# A minibinder for a YqcC-like domain

A tryptophan, the largest of the amino acids, sits among nonpolar and charged neighbors at a site on a YqcC-like domain-containing protein from Gammaproteobacteria. That protein is the target of an 82-residue helical minibinder. All structures and binding effects here come from computer models, not from experiments.

Target sequence: MVAVLISQPVPTMTSPQNSQALAQAADCVLAVEQAMRDGGLWHTDVPTPAAMASRTPFCADTLAFTEWLQFIFVPRMRELIETGGPLPSASGIAVMAEAKLTGNSSAENLVIEVLAAFDRLVEREAG

Starting binder: SELRARLRFFKDVFRRLVRENPDGDIIDLAKEAVKEVIERFGLTSKEEIKEFIKEAYRRFFDPLGDASDAEDFVEIIMKLLQ

Here is the predicted structure of the unmutated complex.
């Protein structure tokens, strides 16, 4: 019965790698937030709308890198993951994290490590 | 692929420049990295250079996948290379 086999739903981004990739991305985003909260890197003050609307990559002219992570990266990735993607095709976030997170705390090192894993995940899925 | 080699070289150069210049302007450092790619790979065509800058933007400076700012980035870098 060919019609019965074809009638099964085929989700748009259905490869096991895509579903696994979204789960792995969710784990990375959660780990970044948790490390930042545990390490005192999570901000209490919300940046201005103008600062968050910067067109400079990473809002580097208006936001600290930890502000960019908290107010831009985390909420946007959660939205993408909740809606089923797609994830970004590539990312260089860990390079920026290594350069901007210079305090040598365990929280900063963990954030760098998790973002490196996120970058590798995104590169695998893009290729 | 040749694009992948150029992007990998860009990443290595940019990482070095950012670490050497922690207070440096990200756009200026990106421009310097593009300049090194141009020299390393012998890019001579304006269109070839623009396409490389666009791909570097998508790979390294558009972590959220918006792509809406790619042309602005290309224009800024091209202006700085003059």
């Amino acid at each position: 019965m060919v019609a019965v086999l074809i009638s099964q739903p085929v989700p748009t981004m259905t490869s096991p790698q895509n579903s696994q990739a979204l789960a792995q991305a969710a784990d990375c985003v959660l780990a970044v937030e948790q490390a930042m909260r545990d390490g005192g890197l999570w901000h209490t003050d919300v940046p201005t709308p103008a600062a968050m609307a910067s067109r400079t990559p990473f809002c580097a002219d208006t936001l600290a890198f930890t502000e960019w992570l908290q107010f831009i990266f985390v909420p946007r990735m959660r939205e993408l993951i909740e809606t089923g993607g797609p994830l970004p095709s590539a990312s260089g976030i860990a390079v920026m994290a290594e350069a901007k997170l210079t305090g040598n705390s365990s929280a900063e090192n963990l954030v760098i490590e998790v973002l490196a894993a996120f970058d590798r995940l995104v590169e695998r899925e893009a290729g | 692929s040749e694009l992948r080699a150029r992007l990998r070289f860009f990443k290595d150069v940019f990482r070095r420049l950012v670490r050497e210049n922690p207070d440096g302007d990200i756009i200026d450092l990106a421009k310097e990295a593009v300049k090194e790619v141009i020299e390393r790979f012998g890019l001579t065509s304006k269109e070839e250079i623009k396409e490389f800058i666009k791909e570097a933007y998508r790979r390294f400076f558009d972590p959220l996948g918006d792509a809406s700012d790619a042309e602005d980035f290309v224009e800024i870098i091209m202006k700085l290379l003059q």

At the start, binder helix 1 lies against target V95, M96, E98 and A99, while helices 2 and 3 meet target P57. The following binder loop reaches the tryptophan, target W68, and helix 4 pairs with target R55. Each mutant makes one substitution in the parent sequence, meaning the best binder so far.

## Helix 3 and the target's loops

Q: Binder F61, in helix 3, packs against target P57. Is F61→L expected to raise or lower affinity?

A: It is expected to raise it, and L61 enters the parent sequence. Leucine still rests on P57, while binder I26 now reaches that proline and binder L64 reaches target W68. The smaller, still nonpolar side chain may let its neighbors settle closer.

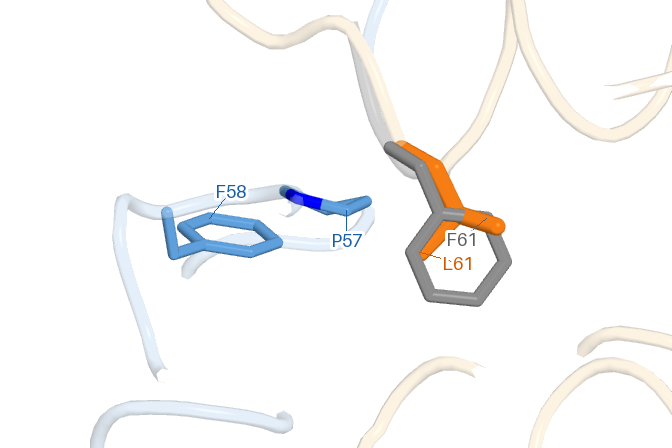
F61→L beside target P57 and F58, with the old side chain in gray, the new one in orange and target residues in blue. Throughout, dashed lines are the polar contacts of just the one model drawn; a bond that most other predictions lack is treated as absent in the text.

Q: Binder R59, also in helix 3, forms a backbone-to-backbone hydrogen bond with target S91. Following R59→H, how does predicted binding compare with that of the parent sequence?

A: It is worse, so R59 stays. Histidine keeps the hydrogen bond and adds packing against target A90, so the contacts do not explain the decline. Arginine's length or positive charge may matter.

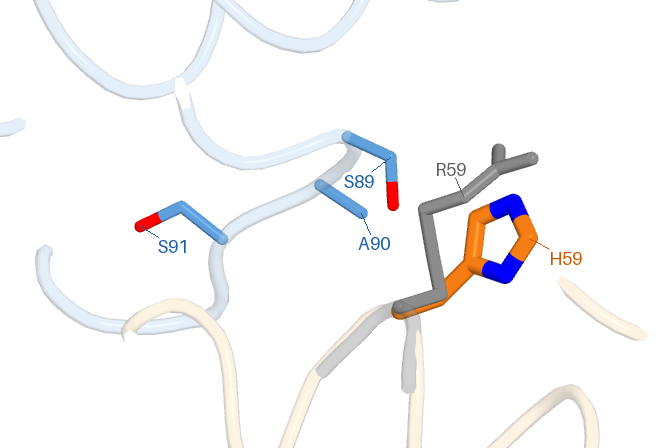
R59→H with target S89, A90 and S91.

## Helix 1 and the surface around target V95

Q: Binder V18, in helix 1, rests on target A99. Does V18→L hurt or help predicted binding?

A: It helps, and L18 is carried forward. Leucine keeps the A99 contact and extends to target M96. Its extra reach probably suits this nonpolar surface, and leucine also generally favors a helix more than valine does.

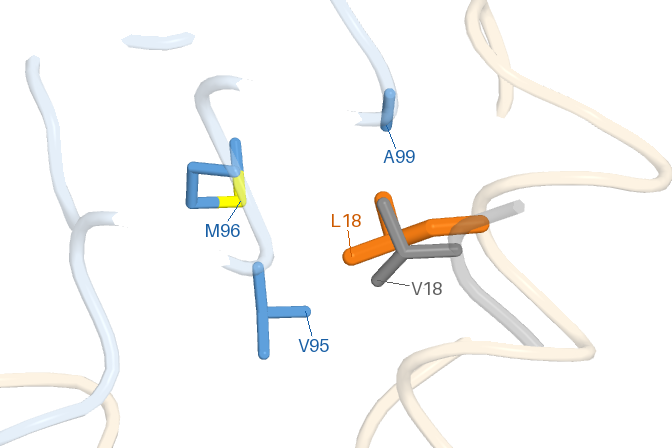
V18→L with target V95, M96 and A99.

Q: One helical turn earlier, binder F14 just grazes target V95 and M96. How is modelled binding affected by F14→D?

A: Negatively, so F14 remains. Aspartate only brushes V95, and the backbone hydrogen bond from binder P22 to target K100 disappears. A charge is probably unwelcome beside these nonpolar residues, and the lost ring may also have supported the binder's own fold.

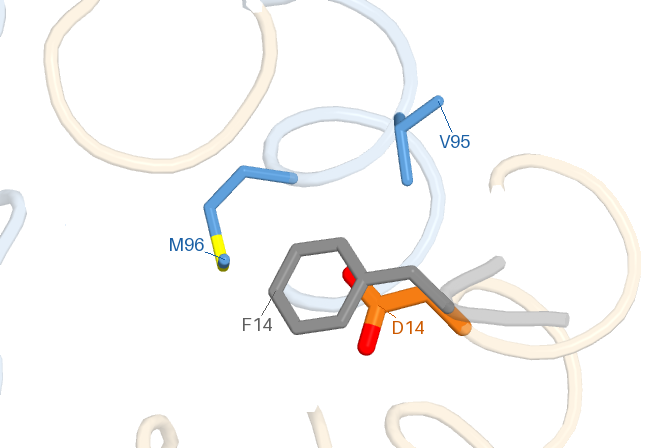
F14→D with target V95 and M96.

Q: Binder K11, in the same helix, lies against target V95. Is the K11→D mutant a predicted improvement over the parent sequence?

A: No, it is a step backward, and K11 is kept. Aspartate finds no lasting contact with the target. Binder I26 also leaves target P57, although binder F73 gains packing there and binder D69 packs against target R55. Aspartate likely lacks the reach to cover V95, and it brings negative charge to a site that includes target D119 and E123.

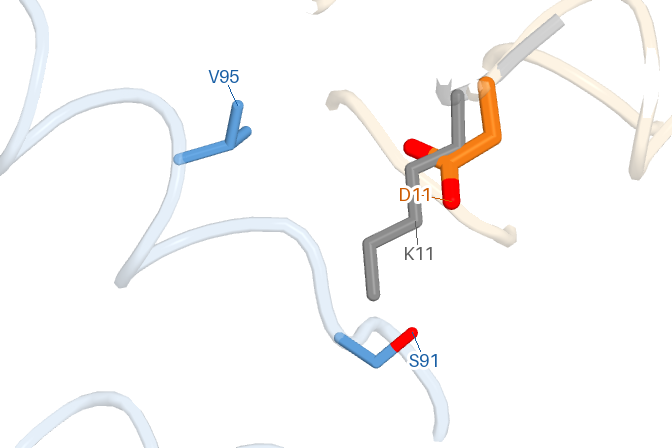
K11→D with target S91 and V95.

## The loops holding target R55 and S91

Q: Binder R59 still meets target S91 through a backbone hydrogen bond. Is R59→E expected to enhance or reduce affinity?

A: It is expected to reduce it, and the substitution is dropped. The hydrogen bond survives, so again the contacts offer no explanation. Glutamate and histidine both give up arginine's positive charge, which might be useful with target E123 in the vicinity.

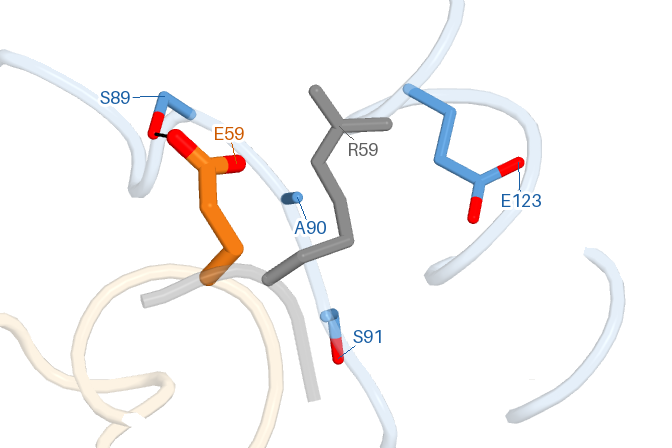
R59→E with target S89, A90, S91 and E123.

Q: Binder D69, in helix 4, forms a salt bridge with target R55. After D69→S, how does the mutant compare with the parent sequence in predicted binding?

A: It is comparable, and D69 stays. Serine loses the salt bridge and makes only glancing contact with R55. Binder D72 also pairs with that arginine, which may make the charge at 69 dispensable.

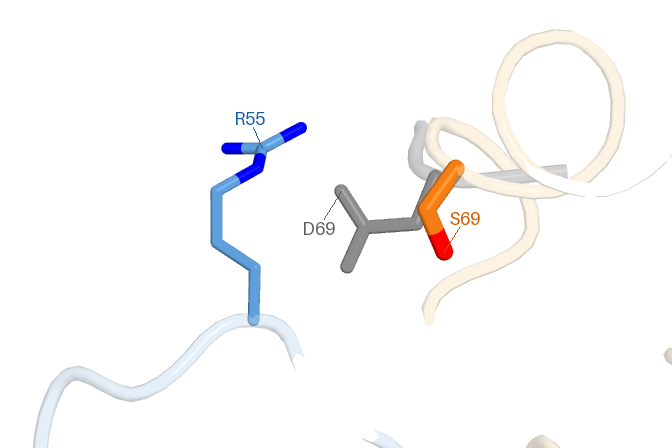
D69→S with target R55.

Q: Binder I26, in helix 2, touches target P57, A60 and M96. Does I26→V hurt or help binding in the model?

A: Neither, so the parent sequence keeps I26. Valine, shorter by a carbon, holds P57 and A60 but no longer reaches M96. Binder F14 now packs against that methionine, perhaps making up the difference.

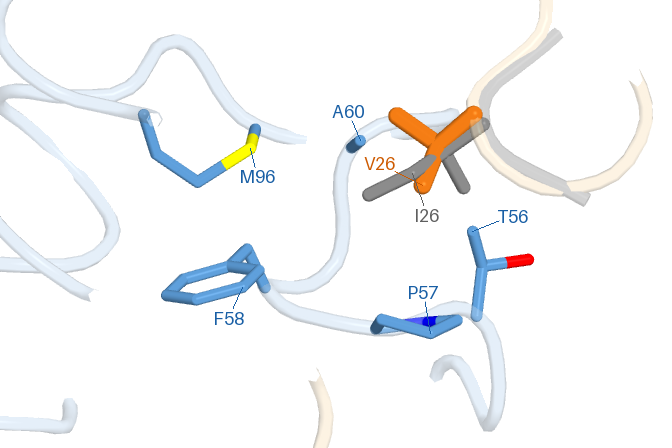
I26→V with target P57, A60, M96 and their neighbors.

Q: Binder F60, in helix 3, is in only slight contact with target F58, S91 and G92. What does F60→L do to predicted binding?

A: It improves it, and L60 joins L61 and L18 in the parent sequence. Leucine packs against S91 and forms a backbone-to-backbone hydrogen bond with G92. Binder K11 gains a hydrogen bond to the S91 backbone and a salt bridge with target E123, and binder F14 settles on target M96.

In exchange, binder L18 loses target M96, and binder P63 loses target F58 and W68. A plausible reading is that the rigid ring holds this target loop at a distance, whereas leucine lets the backbones meet.

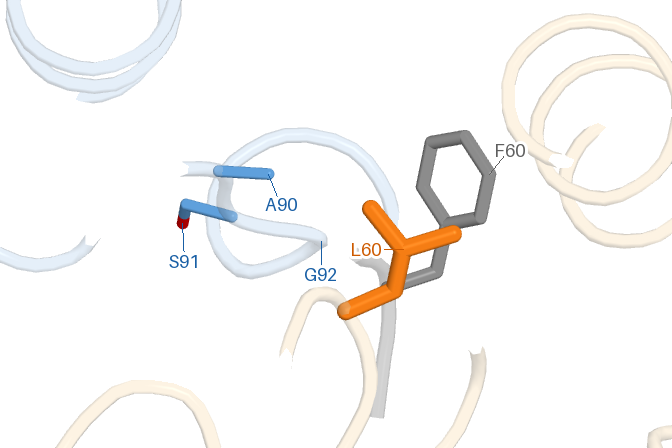
F60→L with target A90, S91 and G92.

## From helix 3 through the loop to helix 4

Q: Binder R59, now next to L60, retains its backbone hydrogen bond with target S91. In this setting, is R59→H a predicted improvement over the parent sequence?

A: No, it is a setback, and R59 is retained. Histidine keeps that bond, packs against target A90 and hydrogen-bonds to target S89. Binder R19 also gains a salt bridge with target E98, and binder L64 a backbone hydrogen bond to target R76. These additions cannot account for the decline, and they show that a busier interface need not score as a better one.

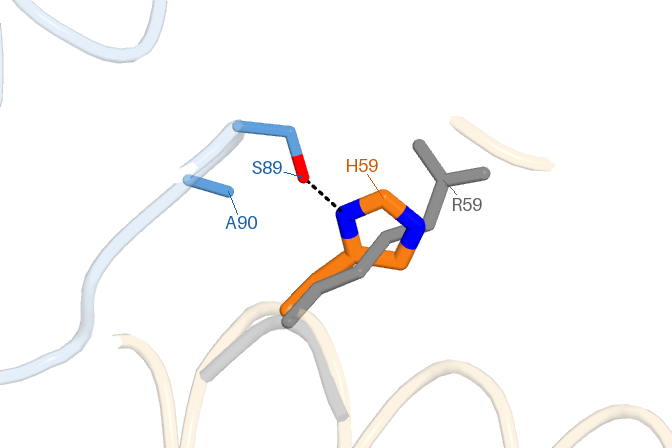
R59→H with target S89 and A90.

Q: Binder L64, in the loop after helix 3, nestles among target W68, F73, R76, M77 and P88. Is L64→F expected to strengthen or weaken binding?

A: It is expected to do neither, and L64 stays. Phenylalanine keeps all those partners and adds target I72. Binder P63 regains target F58 and W68, but both it and binder L60 lose their packing against target S91. The pocket seems to accept the ring, with gains here offset by losses next door.

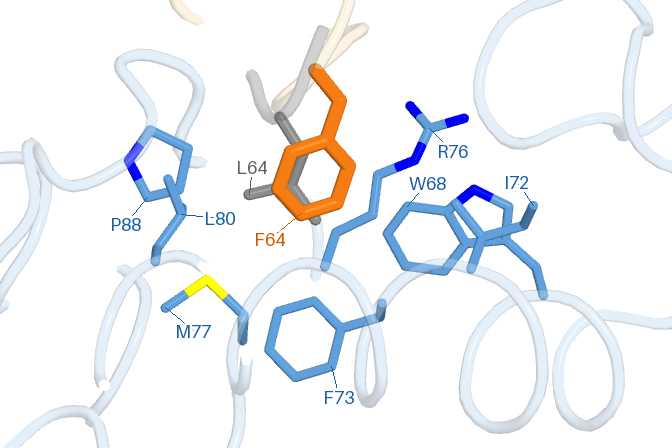
L64→F with target W68, I72, F73, R76, M77, L80 and P88.

Q: Binder D72, in helix 4, makes a salt bridge with target R55. Following D72→E, how does modelled binding compare with that of the parent sequence?

A: It is much the same, so D72 remains. Glutamate preserves the salt bridge. The flexible arginine can probably accommodate either length of acidic side chain.

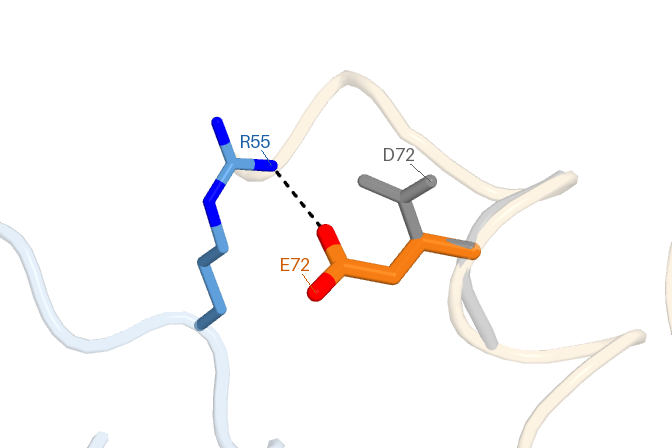
D72→E with target R55.

Q: Binder Y57, in helix 3, lightly brushes target P57. Does Y57→I hurt or help predicted binding?

A: It hurts badly, and Y57 is kept. Isoleucine has no stable contact with the target. Packing is also lost between binder F14 and target M96, binder I26 and target A60, and binder L60 and target S91. Binder R58 gains a hydrogen bond to target S89, and binder P63 returns to target F58 and W68. Such scattered changes suggest that tyrosine helps position the binder's helices, a role its faint direct contact would not reveal.

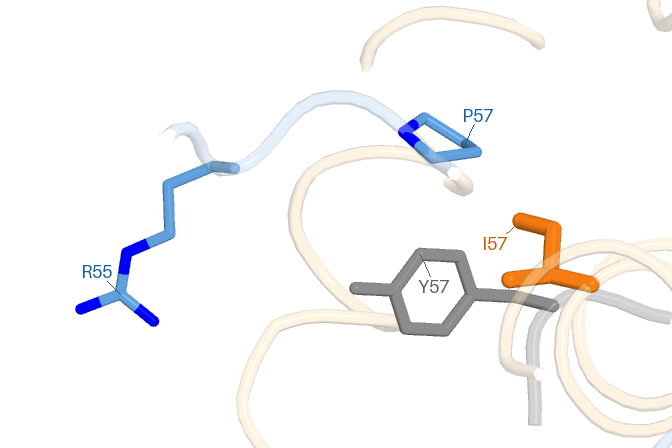
Y57→I with target R55 and P57.

Q: Binder R59 is hydrogen-bonded to target S91, backbone to backbone. How is computed binding affected by R59→N?

A: It suffers, so R59 stays. Asparagine keeps the bond and packs against target A90, while binder L60 loses its packing against S91. Histidine, glutamate and asparagine all preserve the backbone bond yet fall short, which points to arginine's length or charge without establishing either.

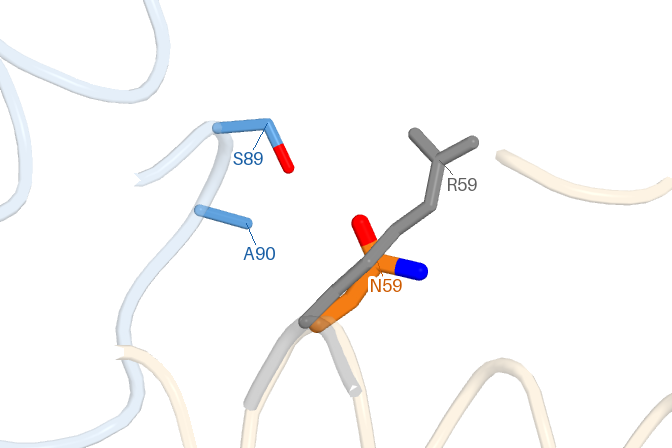
R59→N with target S89 and A90.

## Helices 1 and 2

Q: Binder K11 now packs against target V95, hydrogen-bonds to the backbone of target S91, and forms salt bridges with target D119 and E123. Is the K11→Y mutant predicted to improve on the parent sequence?

A: No, it is a large step backward, and K11 remains. Tyrosine merely skims target S91, G92 and V95, losing the hydrogen bond and salt bridges. Binder L18 gains target V95 and M96, but binder F14 comes off M96 and binder L60 stops packing against S91. Like aspartate, tyrosine lacks lysine's flexible chain and positive tip, the combination that apparently suits this spot.

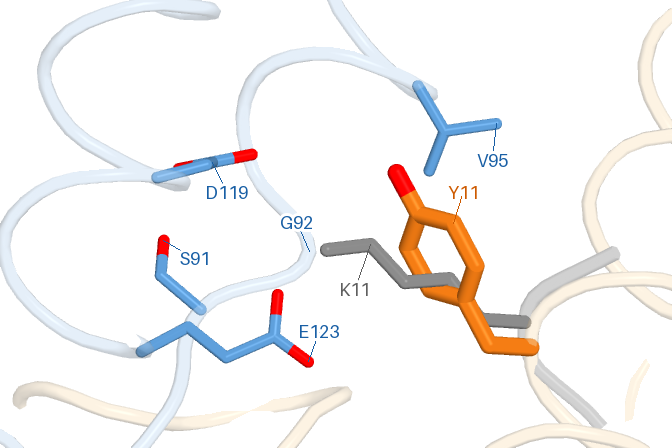
K11→Y with target S91, G92, V95, D119 and E123.

Q: Binder I26 still touches target P57, A60 and M96. With L60 in the parent sequence, is I26→V expected to enhance or reduce affinity?

A: No real change is expected, and I26 stays. Valine again keeps P57 and A60 while giving up M96, and binder L64 gains a backbone hydrogen bond to target R76. Reaching M96 from this position appears to be optional.

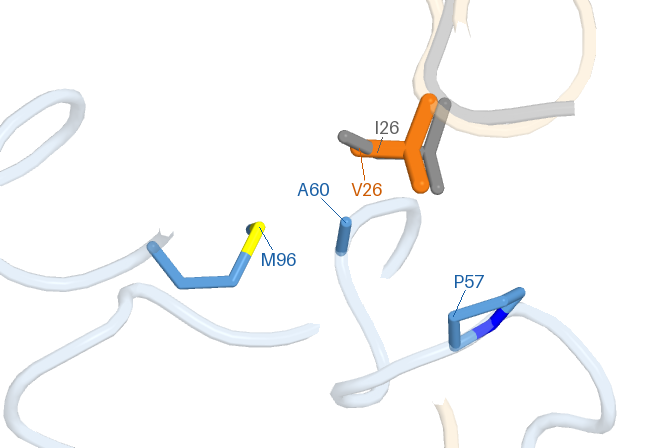
I26→V with target P57, A60 and M96.

## The complete interface

The best design carries F61→L, V18→L and F60→L. It is predicted to bind far better than the starting binder, and its interface is modelled with confidence.

Final binder: SELRARLRFFKDVFRRLLRENPDGDIIDLAKEAVKEVIERFGLTSKEEIKEFIKEAYRRLLDPLGDASDAEDFVEIIMKLLQ

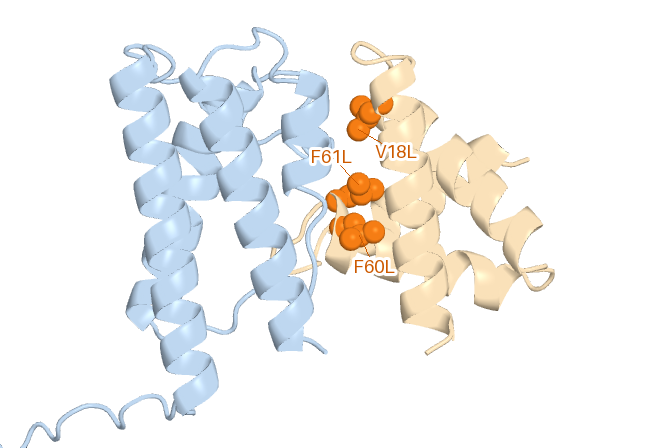
The whole final complex, with the target in pale blue, the binder in pale orange and the side chains that differ from the start as orange spheres.

## What this target wants

Along binder helix 1, the predictions favor lysine at 11, where it spans target V95 and reaches the acidic D119 and E123. They favor nonpolar side chains over target M96 and A99, with phenylalanine at 14 and leucine rather than valine at 18. Binder R15 pairs with target E98, though that position is untested.

In helix 3, they favor leucine over phenylalanine at both 60 and 61, beside target S91 and G92 and against target P57, respectively. Binder Y57 and R59 are worth keeping despite their sparse side-chain contacts.

Other binder positions look more tolerant. Isoleucine or valine serves at 26, and leucine or phenylalanine fills the pocket by target W68 from position 64. Opposite target R55, either acid works at 72, and serine can stand in at 69 while D72 is present.

The predictions argue against aspartate at binder 11 or 14, tyrosine at 11, isoleucine at 57, and histidine, glutamate or asparagine at 59.